# Changing a minibinder against a Rieske 2Fe-2S protein

The starting design was a helical minibinder of 87 residues, set mainly against the loops of a Rieske 2Fe-2S domain-containing protein from Crocinitomicaceae. Binding was never measured; all structures and outcomes here are computed predictions.

Target sequence: MKTKWVRFFSSEEELLETLGKRNSLCLELNGKNLILLRNEDQFHLIKDKCPHQGLSMKEAKCEGNYVVCPFHQYRFSLETGRGHGLYLDHYPIEFREDGVFAGFEYFSIF

Starting design: DRYYEYFISLLREEGYEDILKEVKELSKEEKKYFEIMLKVARENGASDAEDYNSFLLRHYDNLREQVGNKDLSNFDKLIEFIKSRAQ

Here is the predicted structure of the unmutated complex.
């Protein structure tokens, strides 16, 4: 597995200014509709579509180390993306000197 | 077929006979791609059937992007079956 790193903010300051007082923000990044979540002092990046029925995670709330889909209360681990035998796509965030980056895993078939 | 046979044994051992039936419907060509995904899953820490199923759900789109319009209809069905089983 390899990771493609894509910059989506120029700095942590820009991220915080854009997010403001909100705990979630919709983004389009790397051809995907994603949700940036703030859970206490940590940030997470998840897919907008809930893997259960494809409804939006825009209004999802975090409970401990889980994000909870607002429609059917399905819970997905913020660490692993796992929940209820399903998988919610989630992406690592790196705060670098030259920006805030999201990681997108891929592999090559031989 | 090393990774395929190992995965088949995990499914059987852990009581996933329904998924096992769908896996056995894969064509020879689909099994080649399936073997690659299972190998990558194992190299990235998959150990039980749930690990492998999660890996398949997470990364199948990456496989589909690379193979283009090849006929993977049975593999598509397997992925949808794993999703539906979880509901």
């Amino acid at each position: 597995m390899k990771t493609k790193w894509v910059r989506f903010f120029s700095s942590e300051e820009e991220l915080l200014e854009t997010l403001g007082k909100r705990n979630s923000l919709c983004l389009e990044l790397n051809g995907k509709n994603l949700i940036l979540l703030r859970n206490e002092d940590q940030f997470h990046l998840i897919k907008d579509k809930c893997p259960h029925q494809g409804l939006s995670m825009k209004e999802a709330k975090c409970e401990g180390n889980y994000v909870v889909c607002p429609f059917h209360q399905y819970r997905f681990s913020l660490e692993t993306g796992r929940g209820h035998g399903l998988y919610l796509d989630h992406y690592p965030i790196e705060f670098r000197e030259d920006g805030v980056f999201a990681g997108f895993e891929y592999f090559s078939i031989f | 077929d090393r990774y395929y046979e190992y995965f088949i044994s995990l499914l059987r051992e852990e009581g996933y006979e329904d998924i096992l039936k769908e896996v056995k419907e894969l064509s020879k060509e689909e099994k080649k791609y399936f073997e690659i995904m299972l190998k990558v899953a194992r190299e990235n820490g998959a150990s039980d059937a749930e690990d492998y199923n999660s890996f398949l759900l997470r990364h199948y789109d990456n496989l589909r992007e690379q193979v283009g319009n090849k006929d993977l209809s049975n593999f598509d069905k397997l992925i949808e079956f794993i999703k539906s089983r979880a509901q």

Binder helices 3 and 4 covered a largely hydrophobic patch formed by the target's two ends, including M1, F107 and I109, and binder Q66 hydrogen-bonded to the backbone there. Elsewhere, binder D51 formed a salt bridge with target R82, and the binder's last two residues rested against target H52, G85 and L86.

1. The first mutant was E35S/H59K. Binder E35 in helix 3 had no steady target contact, while H59 in helix 4 lay against target M1. The pair was expected to enhance affinity and was carried forward. K59 touched target M1, E105 and F107 and hydrogen-bonded to the E105 backbone, while S35 stayed clear. Lysine's longer reach may have helped, though neither change was tested alone.

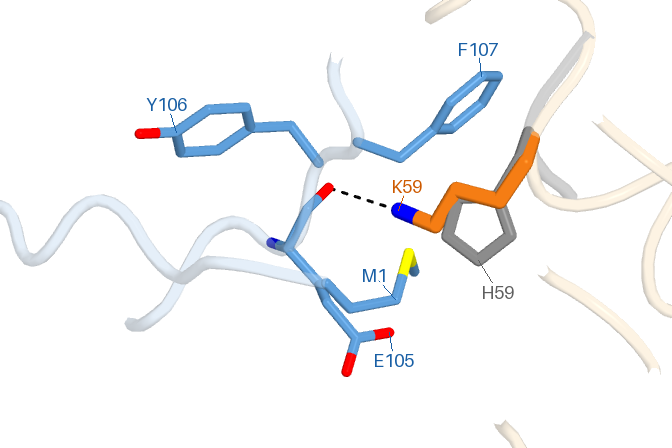
H59K is shown with target M1, E105, Y106 and F107, with the old side chain gray, the new one orange and target residues blue. In every panel, a dashed line is a polar contact in that particular model; the text goes by what most predictions agree on, which may be fewer bonds.

2. I36M/R58I/Q87Y altered three interface sites. I36 had touched target F107 and I109, R58 had met target Y87 and paired with E105, and Q87 had made backbone hydrogen bonds to target Y74 and H84. This mutant was predicted to bind far more weakly than the best design so far. It could not be placed reliably, so loss of the arginine's salt bridge is only one possible cause.

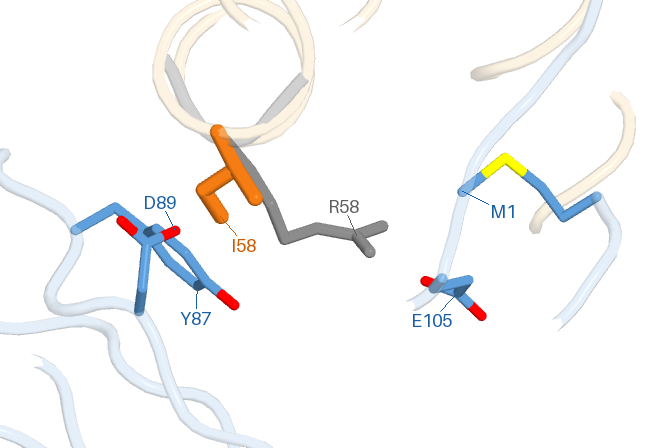
R58I is laid onto the earlier design's pose beside target M1, Y87, D89 and E105.

3. L57I/R58L/L63E fell within helix 4, where L57 had contacted target L86, R58 target Y87 and E105, and L63 target F107 and I109. A large reduction in affinity was expected. No dependable complex emerged, but putting glutamate against hydrophobic side chains was plausibly costly, since a buried charge must shed its water.

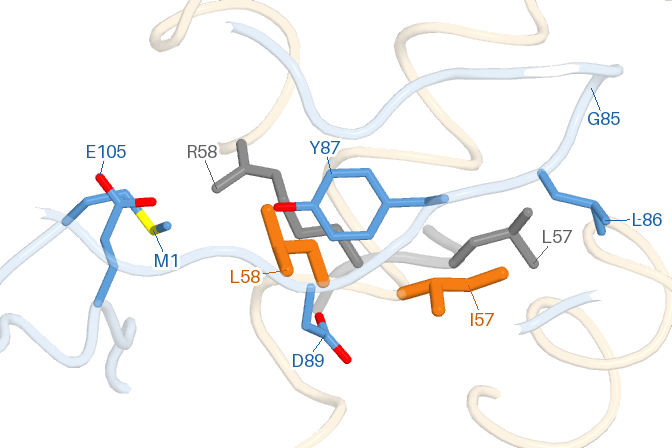
R58L and L57I are overlaid on the earlier pose near target M1, L86, Y87 and E105.

4. In L57F/A86L/Q87N, both L57 and A86 had leaned on target L86, and the backbone of Q87 had bonded to target Y74 and H84. The mutant was predicted to bind more weakly. Its position was uncertain; the two larger side chains may have crowded the target's leucine.

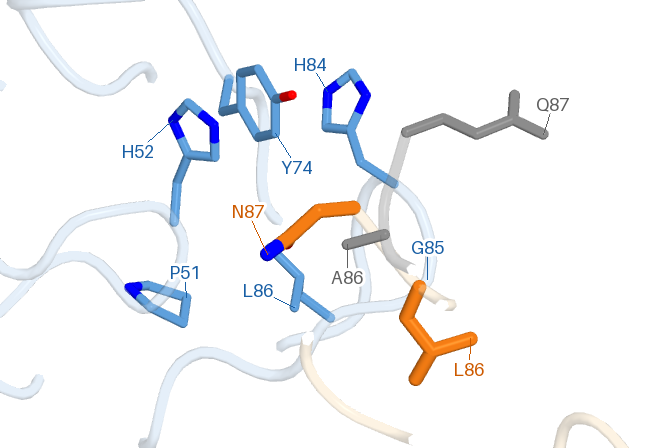
Q87N and A86L are laid onto the earlier pose near target H52, Y74, H84 and L86.

5. I36R/R58V/A86M replaced I36 beside target F107 and I109, R58 beside target Y87 and E105, and A86 beside target L86. These changes were expected to reduce affinity greatly. The model found no convincing arrangement, though adding charge at a hydrophobic patch and removing a salt bridge could both have contributed.

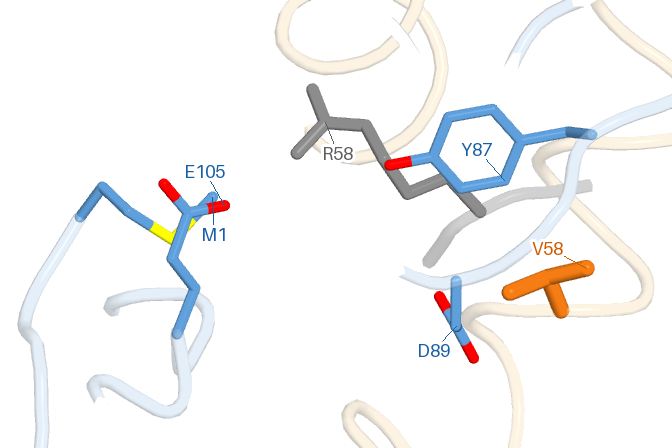
R58V is shown with target M1, Y87, D89 and E105.

6. E17G/E22Y/S54D changed two helix 2 residues without steady target contacts, along with S54, which had hydrogen-bonded to target R82. Predicted to bind more tightly, it became the best design so far. D54 took over the salt bridge to target R82 from binder D51, and binder K59 replaced R58 as the charged partner of target E105. G17 and Y22 remained off the interface, making aspartate the likeliest contributor, although it was not isolated.

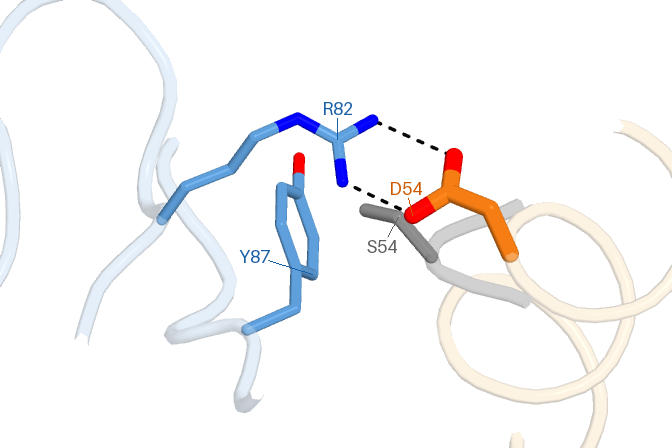
S54D is shown with target R82 and Y87.

7. Next came V40K/N44F/N62E. V40 had touched target M1 and F107, N44 had touched target M1, and N62 had lain against target Y106 and F107, bonding to the latter's backbone. Much weaker binding was predicted. No trustworthy structure resulted, but two new charges beside the target's F107 ring may have been poorly tolerated.

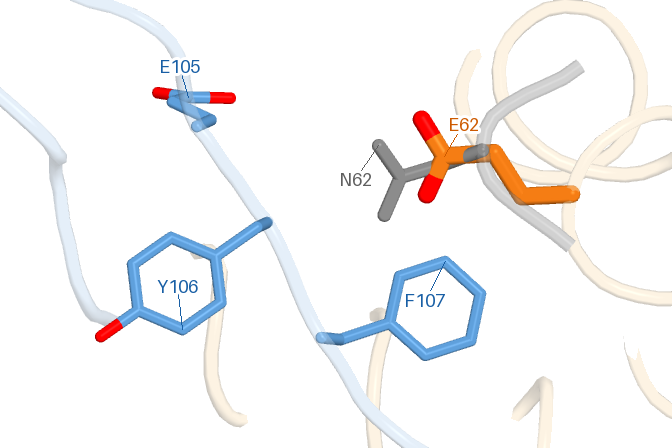
N62E is shown with target E105, Y106 and F107.

8. Before N53F/K59L/L63V, N53 had no lasting target contact, K59 met target M1 and paired with E105, and L63 touched target I109. The combination was expected to reduce affinity. L59 rested on target M1, E105 and F107, V63 reached target F107 and I109, and F53 found no partner. The new packing perhaps could not repay the loss of lysine's salt bridge.

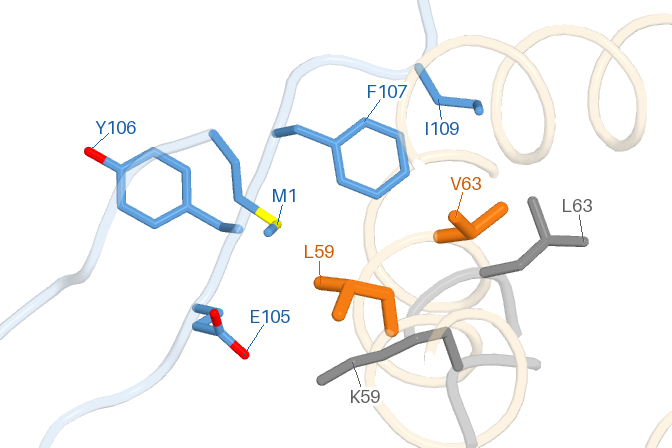
K59L and L63V are shown with target M1, E105, Y106, F107 and I109.

9. E65D/Q87E shortened E65, which had formed a salt bridge with target K32, and put a charge in place of Q87, which had touched target L86. The mutant was predicted to bind much more weakly, with no clear placement. Aspartate may have fallen short of the lysine, or glutamate may have been ill-suited to a leucine neighbor.

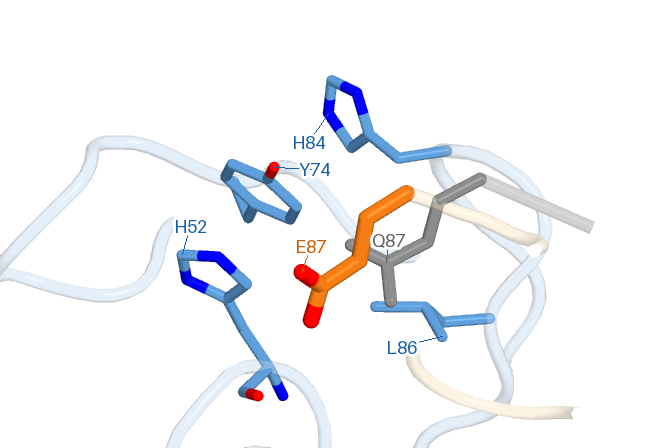
Q87E is shown with target H52, Y74, H84 and L86.

10. K59L/Q66S replaced the lysine at target M1 and E105, and the glutamine that had touched target S108 and I109 and bonded to the F107 and I109 backbone. Expected affinity fell sharply. The complex was poorly defined, but leucine cannot form a salt bridge, and serine was probably too short to keep glutamine's hydrogen bonds.

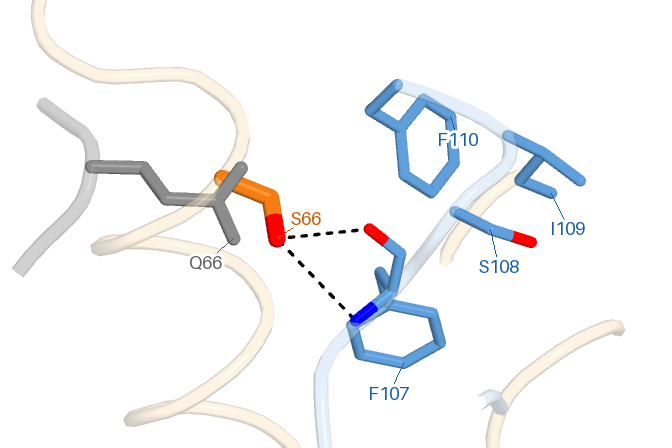
Q66S is shown with target F107, S108, I109 and F110.

11. D61A/V67A trimmed two helix 4 side chains. D61 had paired with target K47 while lying near the similarly charged D89, and V67 had only grazed target I109. Far weaker binding was predicted, and the binder's position was unresolved. Losing the salt bridge may have outweighed any relief from repulsion, though the valine could also have mattered.

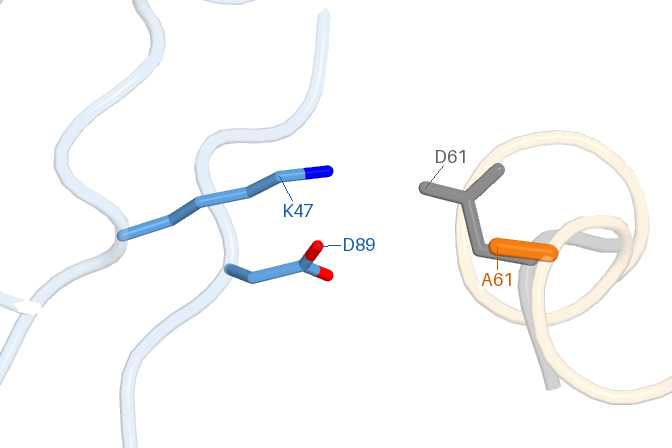
D61A is shown with target K47 and D89.

12. M37K/F55K put lysines where M37 had contacted target F107 and F55 had contacted target M1. This was expected to reduce affinity substantially. No reliable contacts could be read, but charged groups would likely suit neither that hydrophobic surface nor the packing of the binder's own helices.

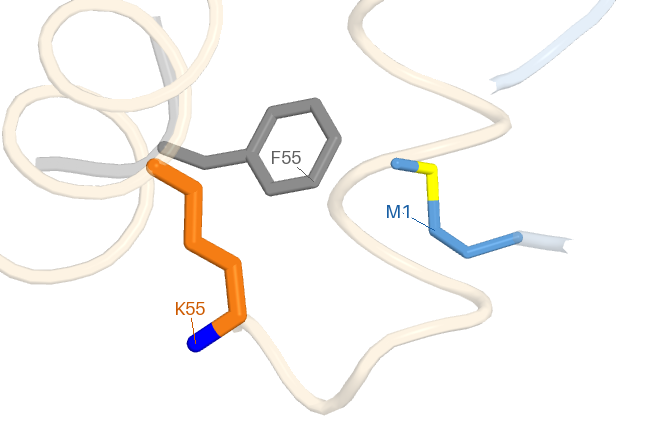
F55K is overlaid on the earlier pose beside target M1.

13. D61E/Q66I/A86G changed D61, the partner of target K47; Q66, bonded to the target backbone at F107 and I109; and A86, against target G85. The mutant was predicted to bind far more weakly and had no well-defined fit. Isoleucine's side chain cannot hydrogen-bond, and glycine tends to loosen helices, so either may have contributed.

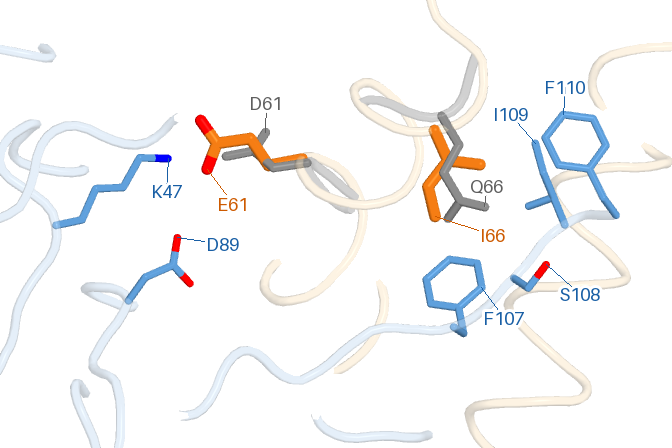
Q66I and D61E are laid onto the earlier pose near target K47, D89, F107 and I109.

14. In N62D/L63V/E65R, N62 had engaged target Y106 and F107, L63 target I109, and E65 target K32. A steep loss of affinity was expected. The geometry remained uncertain, but arginine could have turned attraction to the target's lysine into repulsion, and position 62 again carried an acid.

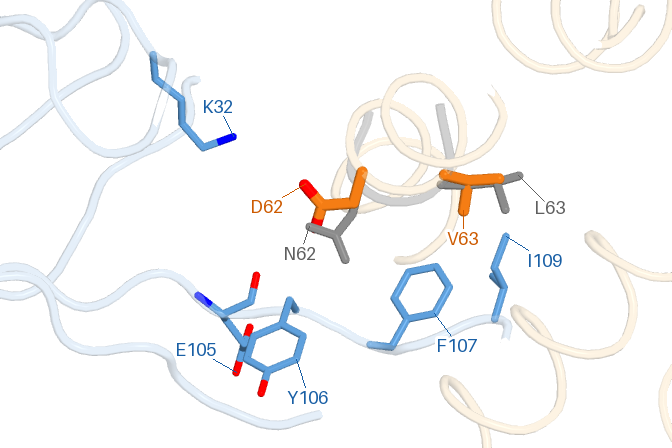
N62D and L63V are overlaid on the earlier pose near target K32, Y106, F107 and I109.

15. K59H/Q66E restored histidine where lysine had met target M1 and E105, and placed an acid where Q66 had bonded to the target's F107 and I109 backbone. The prediction was for much weaker binding, without a credible complex. Charged glutamate cannot donate hydrogen bonds as glutamine does, and the mostly neutral histidine probably gave up the salt bridge.

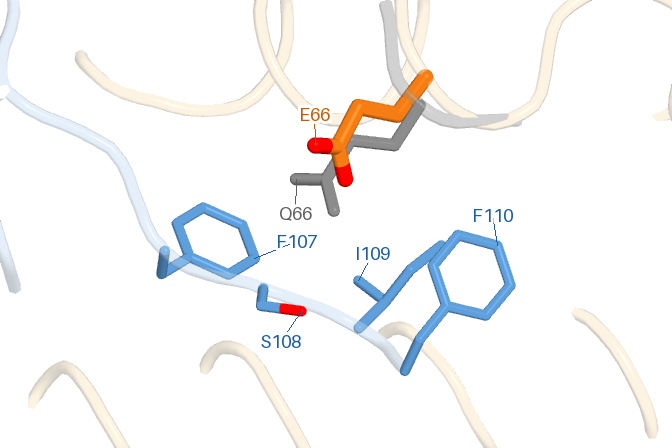
Q66E is laid onto the earlier pose beside target F107, S108, I109 and F110.

16. D1G/N62T/S73T changed D1 and S73, neither in steady contact with the target, and N62, which had touched target Y106 and F107 and bonded to the F107 backbone. The mutant was predicted to bind far more tightly and was kept. T62 lay against target F107 without that hydrogen bond, while G1 and T73 stayed off the interface. Binder Y33 moved from target I109 to F110, I36 also reached F110, and L63 gained target F107, while binder N44 and F55 left target M1. The compact threonine may have let the target's tail settle more snugly, but its share of the gain was not isolated.

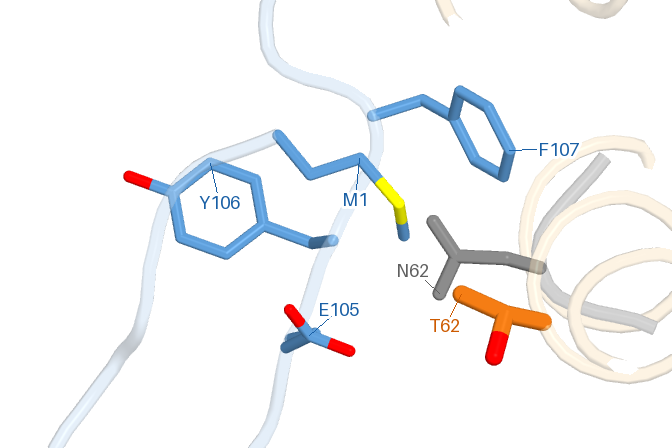
N62T is shown with target M1, E105, Y106 and F107.

Mutant 16 was the best design overall, carrying D1G/E17G/E22Y/E35S/S54D/H59K/N62T/S73T. It was predicted to bind far more tightly than the start, with a confidently modelled interface.

Final design: GRYYEYFISLLREEGYGDILKYVKELSKEEKKYFSIMLKVARENGASDAEDYNDFLLRKYDTLREQVGNKDLTNFDKLIEFIKSRAQ

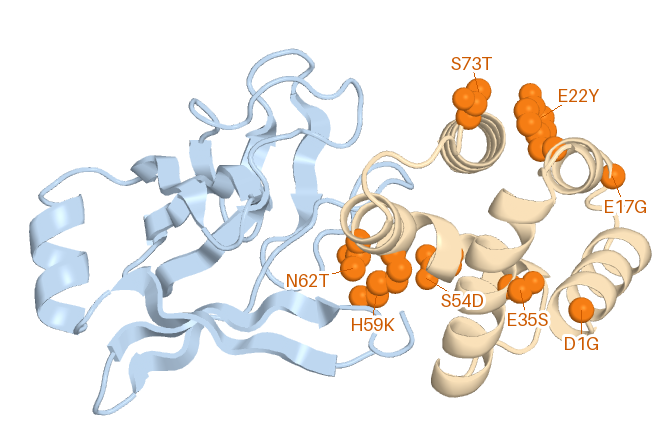
The final complex is shown with the target pale blue, the binder pale orange and side chains that differ from the start as orange spheres.

Against this target, the predictions favored a largely hydrophobic face over target M1, F107, I109 and F110, supplied by binder Y33, I36, M37, V40, F55, L63 and V67. Within it, they favored a small, neutral threonine at binder position 62 and a glutamine at 66 able to hydrogen-bond to the target backbone. Around it lay complementary charges: binder D54, K59, D61 and E65 paired with target R82, E105, K47 and K32, respectively. Binder L57, R58, A86 and Q87 covered the target loop from G85 to Y87.

Because every mutant combined changes, these preferences remain inferences. The predictions argued against adding charge at binder positions 36, 37, 40, 55, 62 or 63, adding bulk beside target L86, replacing binder R58 or Q66, and removing, shortening or reversing the charged side chains that formed the final salt bridges.